Biochemist: The binder covers a stretch of strands and loops, plus an acidic helix, on a DUF4242 domain-containing protein from Rhodobacterales.

The target is: MKHFIATHTCFSEEARRAFIENTKALTHKEMIEGTQTAKAKMVAHWMGKDEFFFCHWLAESEEAIHEALEAQGLADIIVTNANEMVRFISASDLKDEPVGDPDDF

The starting 85-residue minibinder is: DRRQQRNLLLVIGQWLVDTQRRNSADDPEGAKARQNADALEARVRALAGNPDPTDDELRAMTQRIRSAMREQQAYRKRRRRRARQ

Predicted complex (target, then binder):
């Protein structure tokens, strides 16, 4: 599984409002688990007040992320650009290793 | 605020430029994808040269980035389809 940052936007302001209205009452568990597949797992979601929002994915490939979104009916609501991140460090899983050069991964 | 929004659009815009260039660099049918990346970079450069954009200018850039994301997603889908053939 590889780490990805997915950049998202909705197709329109109307789609954004509908997306927010449809998701605001979900629990965090419902939101995260509703996007999981065997090949792509959303592990974090960040949405501010601006147009774009972001997710952290663990996935086999960028295609697996798109397939997961399609399976959830989201491909008609949000547009996604996913990029692999080869150097990943998290305060919740600190390793006793050098940070490393992204070019060496 | 408008400065934070400007900075976000610059970062996302250049990220999309770099991604599309990388994804299309070795594709013999990728000339249009590379042209689209060049056009987006011109928009990113124009915004970078404008330290105090109006709300209308920021909205226009937001729409351009949305369109670029759609174009890149469509390109990636076509390329994956060709690779299966």
């Amino acid at each position: 599984m590889k780490h990805f940052i997915a950049t998202h936007t909705c197709f329109s302001e109307e789609a954004r409002r509908a997306f927010i209205e449809n998701t605001k009452a979900l629990t965090h568990k419902e939101m995260i688990e509703g996007t999981q597949t065997a090949k792509a797992k959303m592990v974090a979601h960040w949405m501010g007040k601006d147009e774009f929002f972001f997710c952290h994915w663990l996935a086999e490939s960028e295609e697996a992320i798109h397939e997961a979104l399609e399976a959830q009916g989201l491909a008609d609501i949000i547009v996604t650009n996913a990029n692999e991140m080869v150097r990943f460090i998290s305060a919740s899983d600190l390793k006793d290793e050098p940070v490393g050069d992204p070019d060496d991964f | 605020d408008r400065r934070q929004q400007r900075n976000l659009l610059l970062v996302i815009g250049q990220w999309l430029v770099d991604t599309q260039r990388r994804n299309s660099a070795d594709d013999p049918e990728g000339a249009k994808a590379r042209q689209n990346a060049d056009a987006l970079e011109a928009r990113v450069r124009a915004l970078a040269g404008n330290p105090d954009p109006t709300d209308d200018e920021l909205r226009a850039m937001t729409q351009r980035i949305r369109s670029a994301m759609r174009e890149q997603q469509a390109y990636r889908k076509r390329r994956r389809r060709r690779a299966r053939q």

How should I read the substitutions made in the binder?

Structural biologist: Structures and outcomes alike are computed, with no experimental confirmation. Each step is compared with the best design so far, and only improvements carry forward.

Biochemist: What happens with leucine 9 to tyrosine in helix 1, plus methionine 69 to serine in helix 3?

Structural biologist: The modelled interaction gets weaker. Met69 originally lies against target Thr7, His8, Thr9, Phe52 and Val79, while Leu9 grazes target Phe52. Serine may leave a gap, but the variant cannot be placed reliably, and neither substitution is isolated.

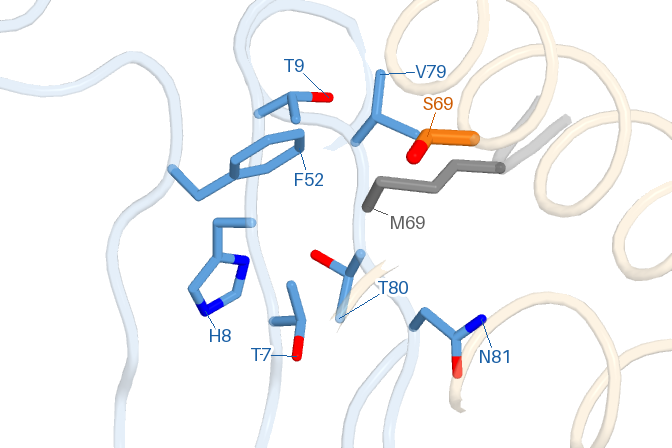
Methionine 69 to serine, with the old side chain gray, the new one orange, and target residues including Thr9 and Val79 blue. These views use one predicted model apiece and draw its polar contacts as dashes; the discussion ignores those that don't recur across predictions.

Biochemist: And tryptophan 15 to leucine, in helix 1?

Structural biologist: This strengthens the modelled interaction and is kept. Tryptophan rests on target Asn83 and Met85. Leucine gives up Met85 but adds a backbone hydrogen bond to Asn83, perhaps because its smaller size lets the helix settle against the strand.

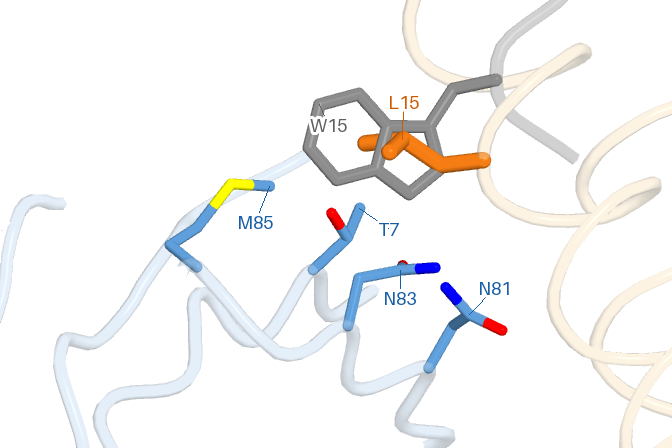
Tryptophan 15 to leucine, beside target Asn83 and Met85.

Biochemist: Arginine 66 to lysine with methionine 69 to tryptophan?

Structural biologist: The modelled interaction holds steady. Lysine preserves the salt bridge to target Glu51 but loses hydrogen bonds to target Thr9 and Phe11. Tryptophan covers methionine's patch plus target Asn81, so there seems to be room for bulk.

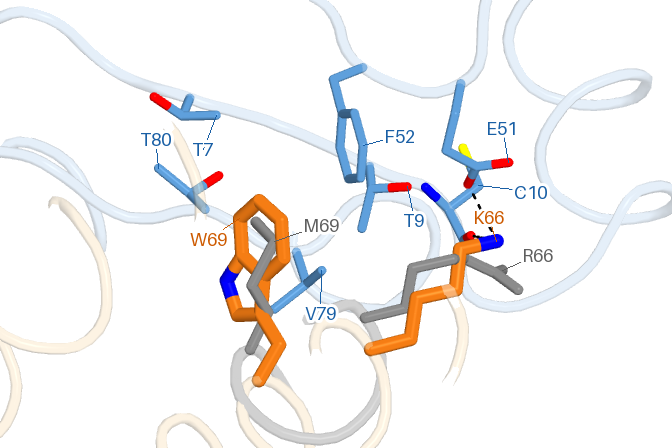
Arginine 66 to lysine and methionine 69 to tryptophan, near target Thr9, Glu51 and Val79.

Biochemist: What about glutamine 5 to lysine with arginine 80 to lysine?

Structural biologist: The modelled interaction gets much stronger, and both stay. Position 5, in helix 1, previously has no steady partner and now forms a salt bridge with target Asp50. In helix 3, Lys80 keeps arginine's bridges to target Glu63 and Glu70 and adds Glu67. Both suit these acidic patches, though their shares are unknown.

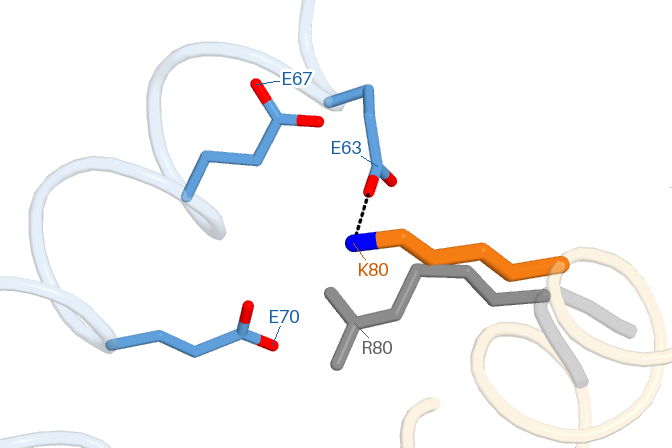
Arginine 80 to lysine, facing target Glu63, Glu67 and Glu70.

Biochemist: Leucine 15 to isoleucine?

Structural biologist: That makes the modelled interaction much weaker. Isoleucine only brushes target Asn81 and Asn83, losing leucine's backbone hydrogen bond. Branching next to the backbone may prevent a close approach.

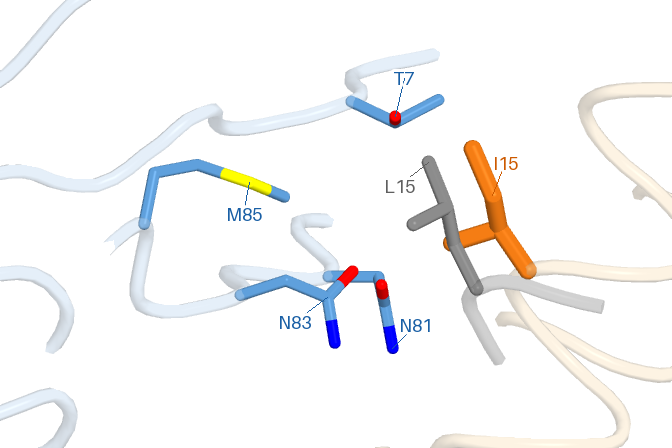
Leucine 15 to isoleucine, near target Asn81 and Asn83.

Biochemist: Threonine 19 to serine, together with arginine 76 to glutamine?

Structural biologist: The modelled interaction is stronger, so both carry forward. In helix 1, serine retains threonine's hydrogen bond to target Asn81 but drops the one to Asn83. In helix 3, Gln76 trades salt bridges with target Glu63 and Glu70 for a hydrogen bond to Glu62. This step alone cannot assign the credit.

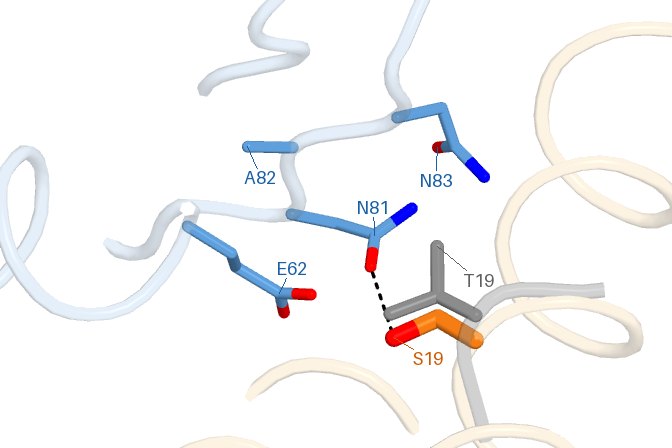
Threonine 19 to serine, beside target Asn81 and Asn83.

Biochemist: Lysine 77 to arginine, in helix 3?

Structural biologist: The modelled interaction is essentially unchanged. Lysine hardly reaches target Glu70, whereas arginine forms a salt bridge with it. An added charge pair need not bring a gain.

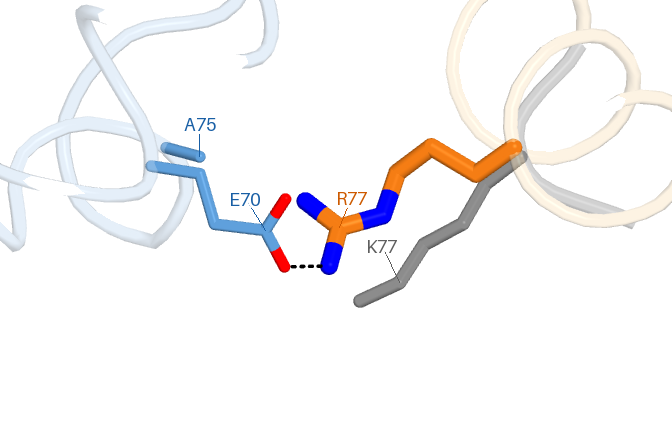
Lysine 77 to arginine, near target Glu70 and Ala75.

Biochemist: Asparagine 23 to serine with glutamine 73 to threonine?

Structural biologist: Together they weaken the modelled interaction. Position 23 loses a faint contact with target Glu62. Thr73 still meets target His66 and the Thr80 backbone, but no longer Val79. The shorter side chains may lack reach.

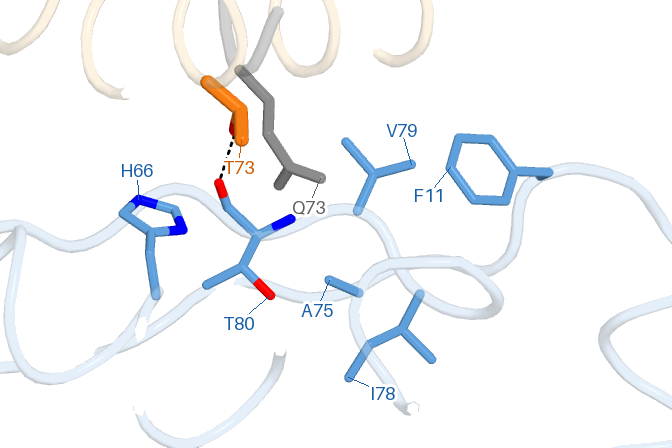
Glutamine 73 to threonine, near target His66, Val79 and Thr80.

Biochemist: How about leucine 15 to tyrosine with leucine 16 to asparagine?

Structural biologist: A much weaker modelled interaction results. Tyrosine lies on target Asn83 and Met85, as tryptophan does, and lacks leucine's backbone hydrogen bonding. Asn16 still touches target Asn81. Either the ring's bulk or the added polarity could be responsible.

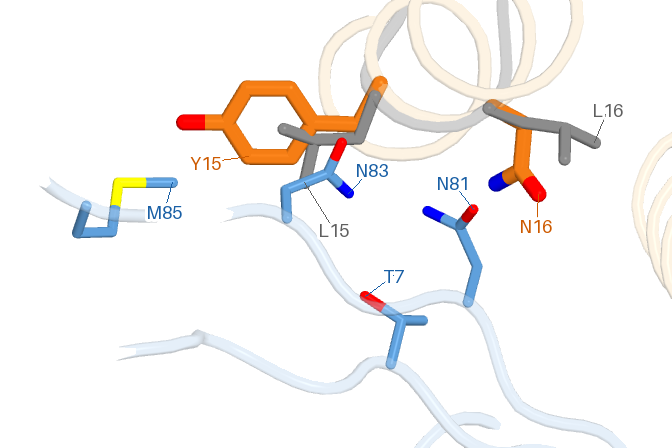
Leucine 15 to tyrosine and leucine 16 to asparagine, beside target Asn81, Asn83 and Met85.

Biochemist: Lysine 5 to arginine?

Structural biologist: The modelled interaction weakens. Arginine still touches target Asp50, but the salt bridge disappears, suggesting that geometry matters here as well as charge.

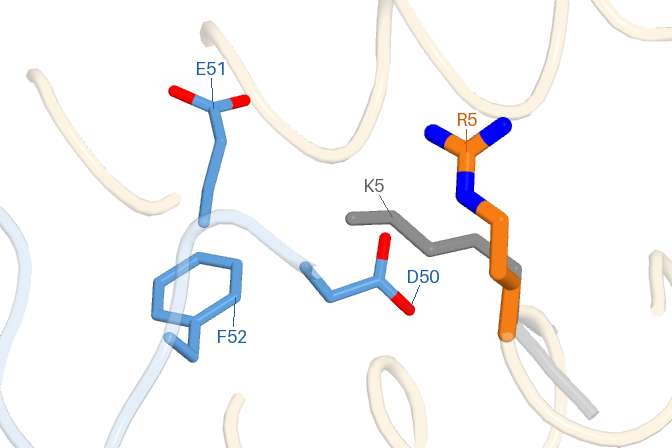
Lysine 5 to arginine, near target Asp50 and Glu51.

Biochemist: And serine 19 to threonine?

Structural biologist: The modelled interaction gets stronger, and threonine stays. It regains the hydrogen bond to target Asn83 and packing against Asn81, probably helped by its methyl group. With serine reversed, the earlier paired gain can be credited to Gln76.

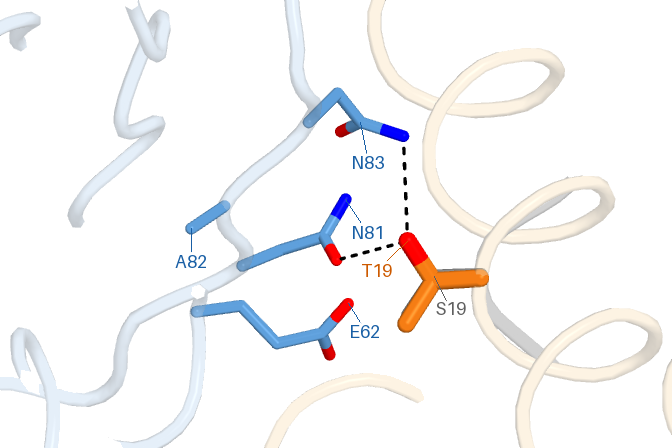
Serine 19 to threonine, beside target Asn81 and Asn83.

Biochemist: Arginine 66 to tyrosine?

Structural biologist: There is little change in the modelled interaction. Tyrosine keeps contact with target Thr9 and Phe11 and adds Val79, but forfeits the Glu51 salt bridge. The binder's Lys5 picks up that glutamate, which may compensate.

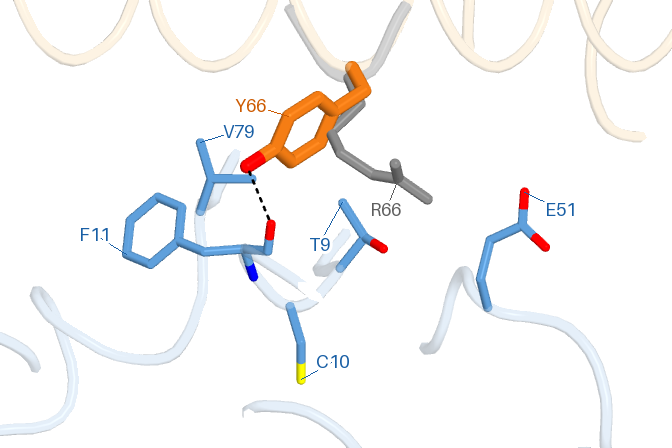
Arginine 66 to tyrosine, among target Thr9, Phe11, Glu51 and Val79.

Biochemist: Lysine 5 to arginine, now with leucine 15 to asparagine?

Structural biologist: The modelled interaction becomes far weaker. Arg5 scarcely meets target Asp50, and Asn15 loses leucine's packing and backbone bond to target Asn83. Arginine alone costs less in the earlier step, so polar asparagine probably adds to the loss.

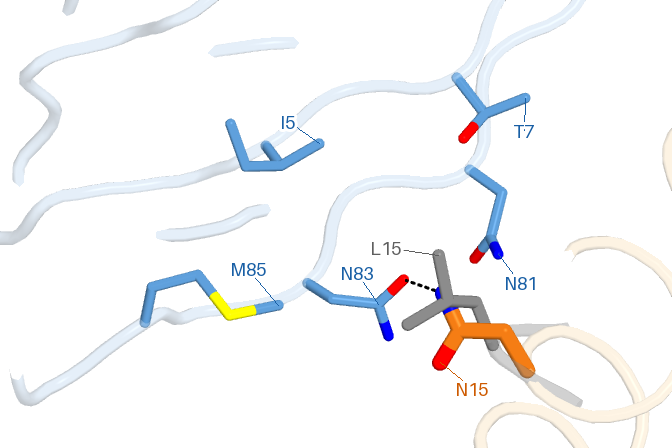
Leucine 15 to asparagine, near target Asn81 and Asn83.

Biochemist: Arginine 22 to lysine with isoleucine 65 to methionine?

Structural biologist: This pair greatly weakens the modelled interaction. Arg22, in helix 1, engages both target Glu62 and the Ala82 backbone, while lysine turns to target Glu84. In helix 3, methionine loosens isoleucine's contact with target Phe52. Either loss could matter.

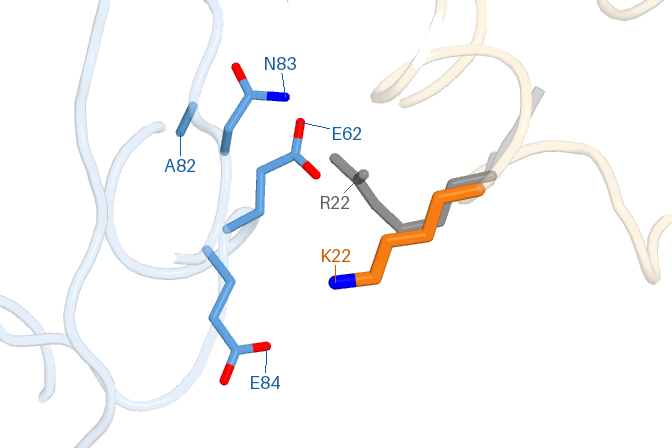
Arginine 22 to lysine, near target Glu62, Ala82 and Glu84.

Biochemist: Arginine 84 to alanine, at the end of helix 3?

Structural biologist: The modelled interaction stays about level. A salt bridge to target Glu67 goes, and is perhaps dispensable because the binder's Lys80 also pairs with that residue.

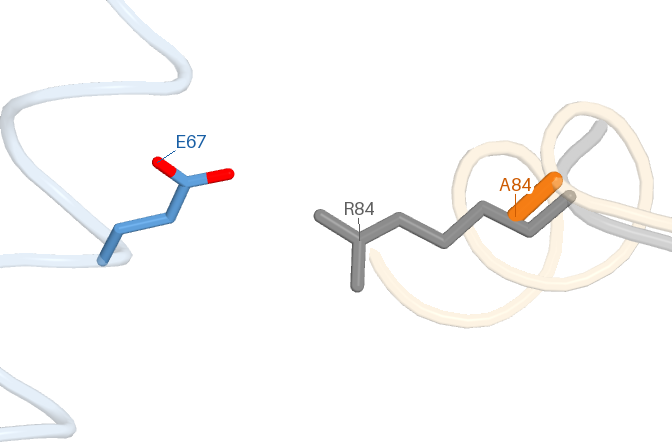
Arginine 84 to alanine, opposite target Glu67.

Biochemist: Isoleucine 12 to leucine, in helix 1?

Structural biologist: The modelled interaction is much weaker. Both side chains touch target Thr7, Phe52 and Phe54, so their own contacts don't explain it. However, the binder's Lys5 and Leu8 lose packing against target Asp50, and Leu8 also leaves Phe54, hinting that the new shape shifts the helix.

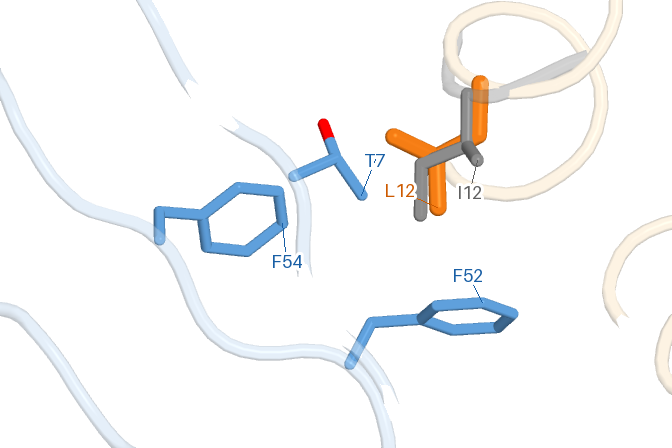
Isoleucine 12 to leucine, beside target Thr7, Phe52 and Phe54.

Biochemist: Leucine 15 to asparagine with methionine 69 to histidine?

Structural biologist: The modelled interaction weakens sharply. Leu15 against target Asn83, and Met69 against target Thr7, Thr9, Val79 and Thr80, give way to more polar residues. Lost hydrophobic packing is plausible, but the predicted placement is too uncertain to show new contacts.

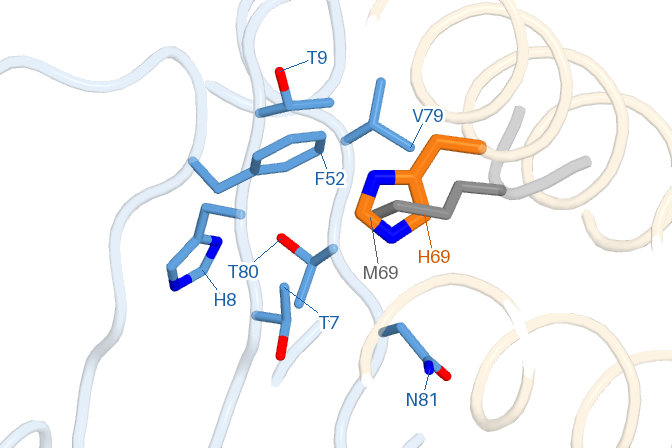
Methionine 69 to histidine, near target Thr7, Thr9 and Val79.

Biochemist: Lysine 77 to tyrosine?

Structural biologist: That leaves the modelled interaction much as it is. Tyrosine exchanges a marginal contact with target Glu70 for packing against His66 and Ala75, while the binder's Arg84 loses its salt bridge. Position 77 seems tolerant.

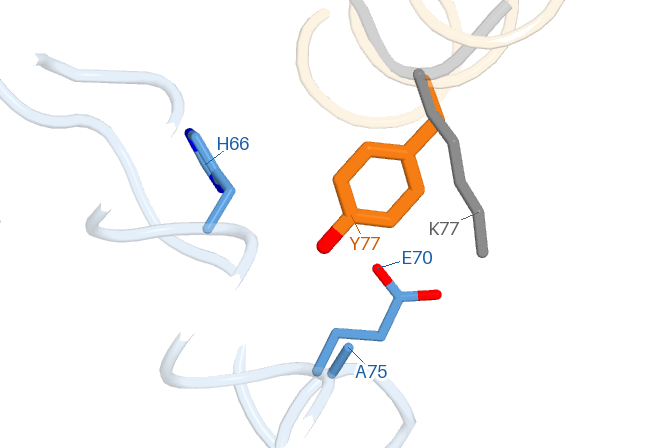
Lysine 77 to tyrosine, near target His66, Glu70 and Ala75.

Biochemist: Arginine 22 to glutamate?

Structural biologist: The modelled interaction gets weaker. The links to target Glu62 and Ala82 vanish, and glutamate finds no lasting partner. Its side chain cannot donate arginine's hydrogen bond and is probably repelled by Glu62.

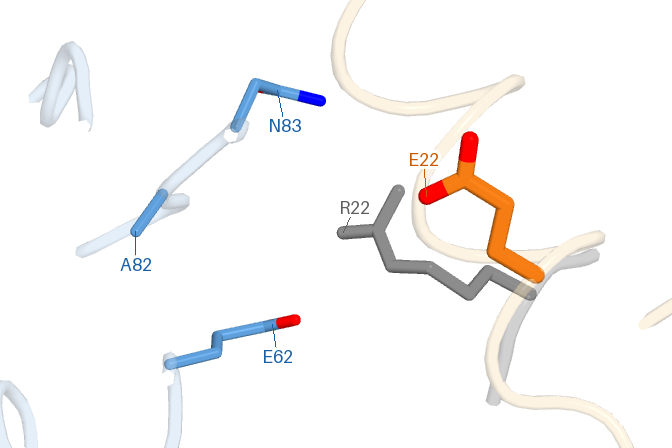
Arginine 22 to glutamate, near target Glu62 and Ala82.

Biochemist: Which design comes out best?

Structural biologist: The one combining glutamine 5 to lysine, tryptophan 15 to leucine, arginine 76 to glutamine and arginine 80 to lysine. Its interface is confidently predicted, and its modelled interaction is much stronger than the starting design's.

Its sequence is: DRRQKRNLLLVIGQLLVDTQRRNSADDPEGAKARQNADALEARVRALAGNPDPTDDELRAMTQRIRSAMREQQAYQKRRKRRARQ

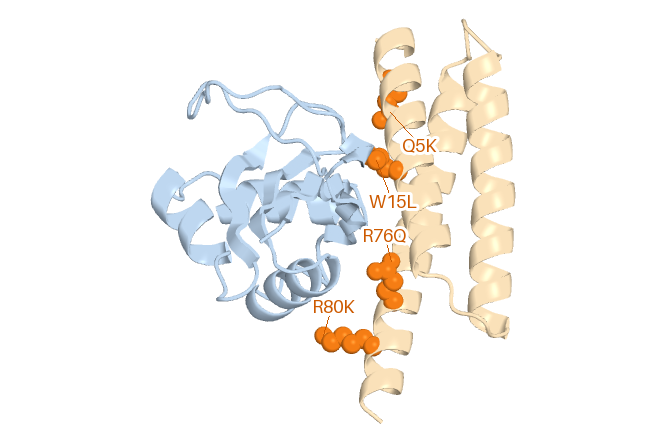
The final complex, with the target pale blue, the binder pale orange, and side chains differing from the start as orange spheres.

Biochemist: So what does this target want from a binder?

Structural biologist: Along helix 1, the predictions favor precise shapes: Lys5 at target Asp50, Ile12 on target Phe52 and Phe54, Leu15 and Thr19 along the target strand carrying Asn81 and Asn83, and Arg22 reaching target Glu62 and Ala82.

In helix 3, the favored design sets hydrophobic Ile65 on target Phe52 and Met69 on target Thr7, Thr9 and Val79. Gln73 reaches the target backbone, and Lys80 faces the acidic helix, though the evidence for these four comes from paired substitutions. Neutral Gln76 is preferred to arginine, while binder positions 66, 77 and 84 tolerate the changes tried.

The predictions argue against aromatic, polar or beta-branched replacements for Leu15, a negative charge at 22, and possibly small or polar residues at 69. They also discourage treating similar residues as interchangeable: arginine at 5, leucine at 12 and serine at 19 each weaken the modelled interaction.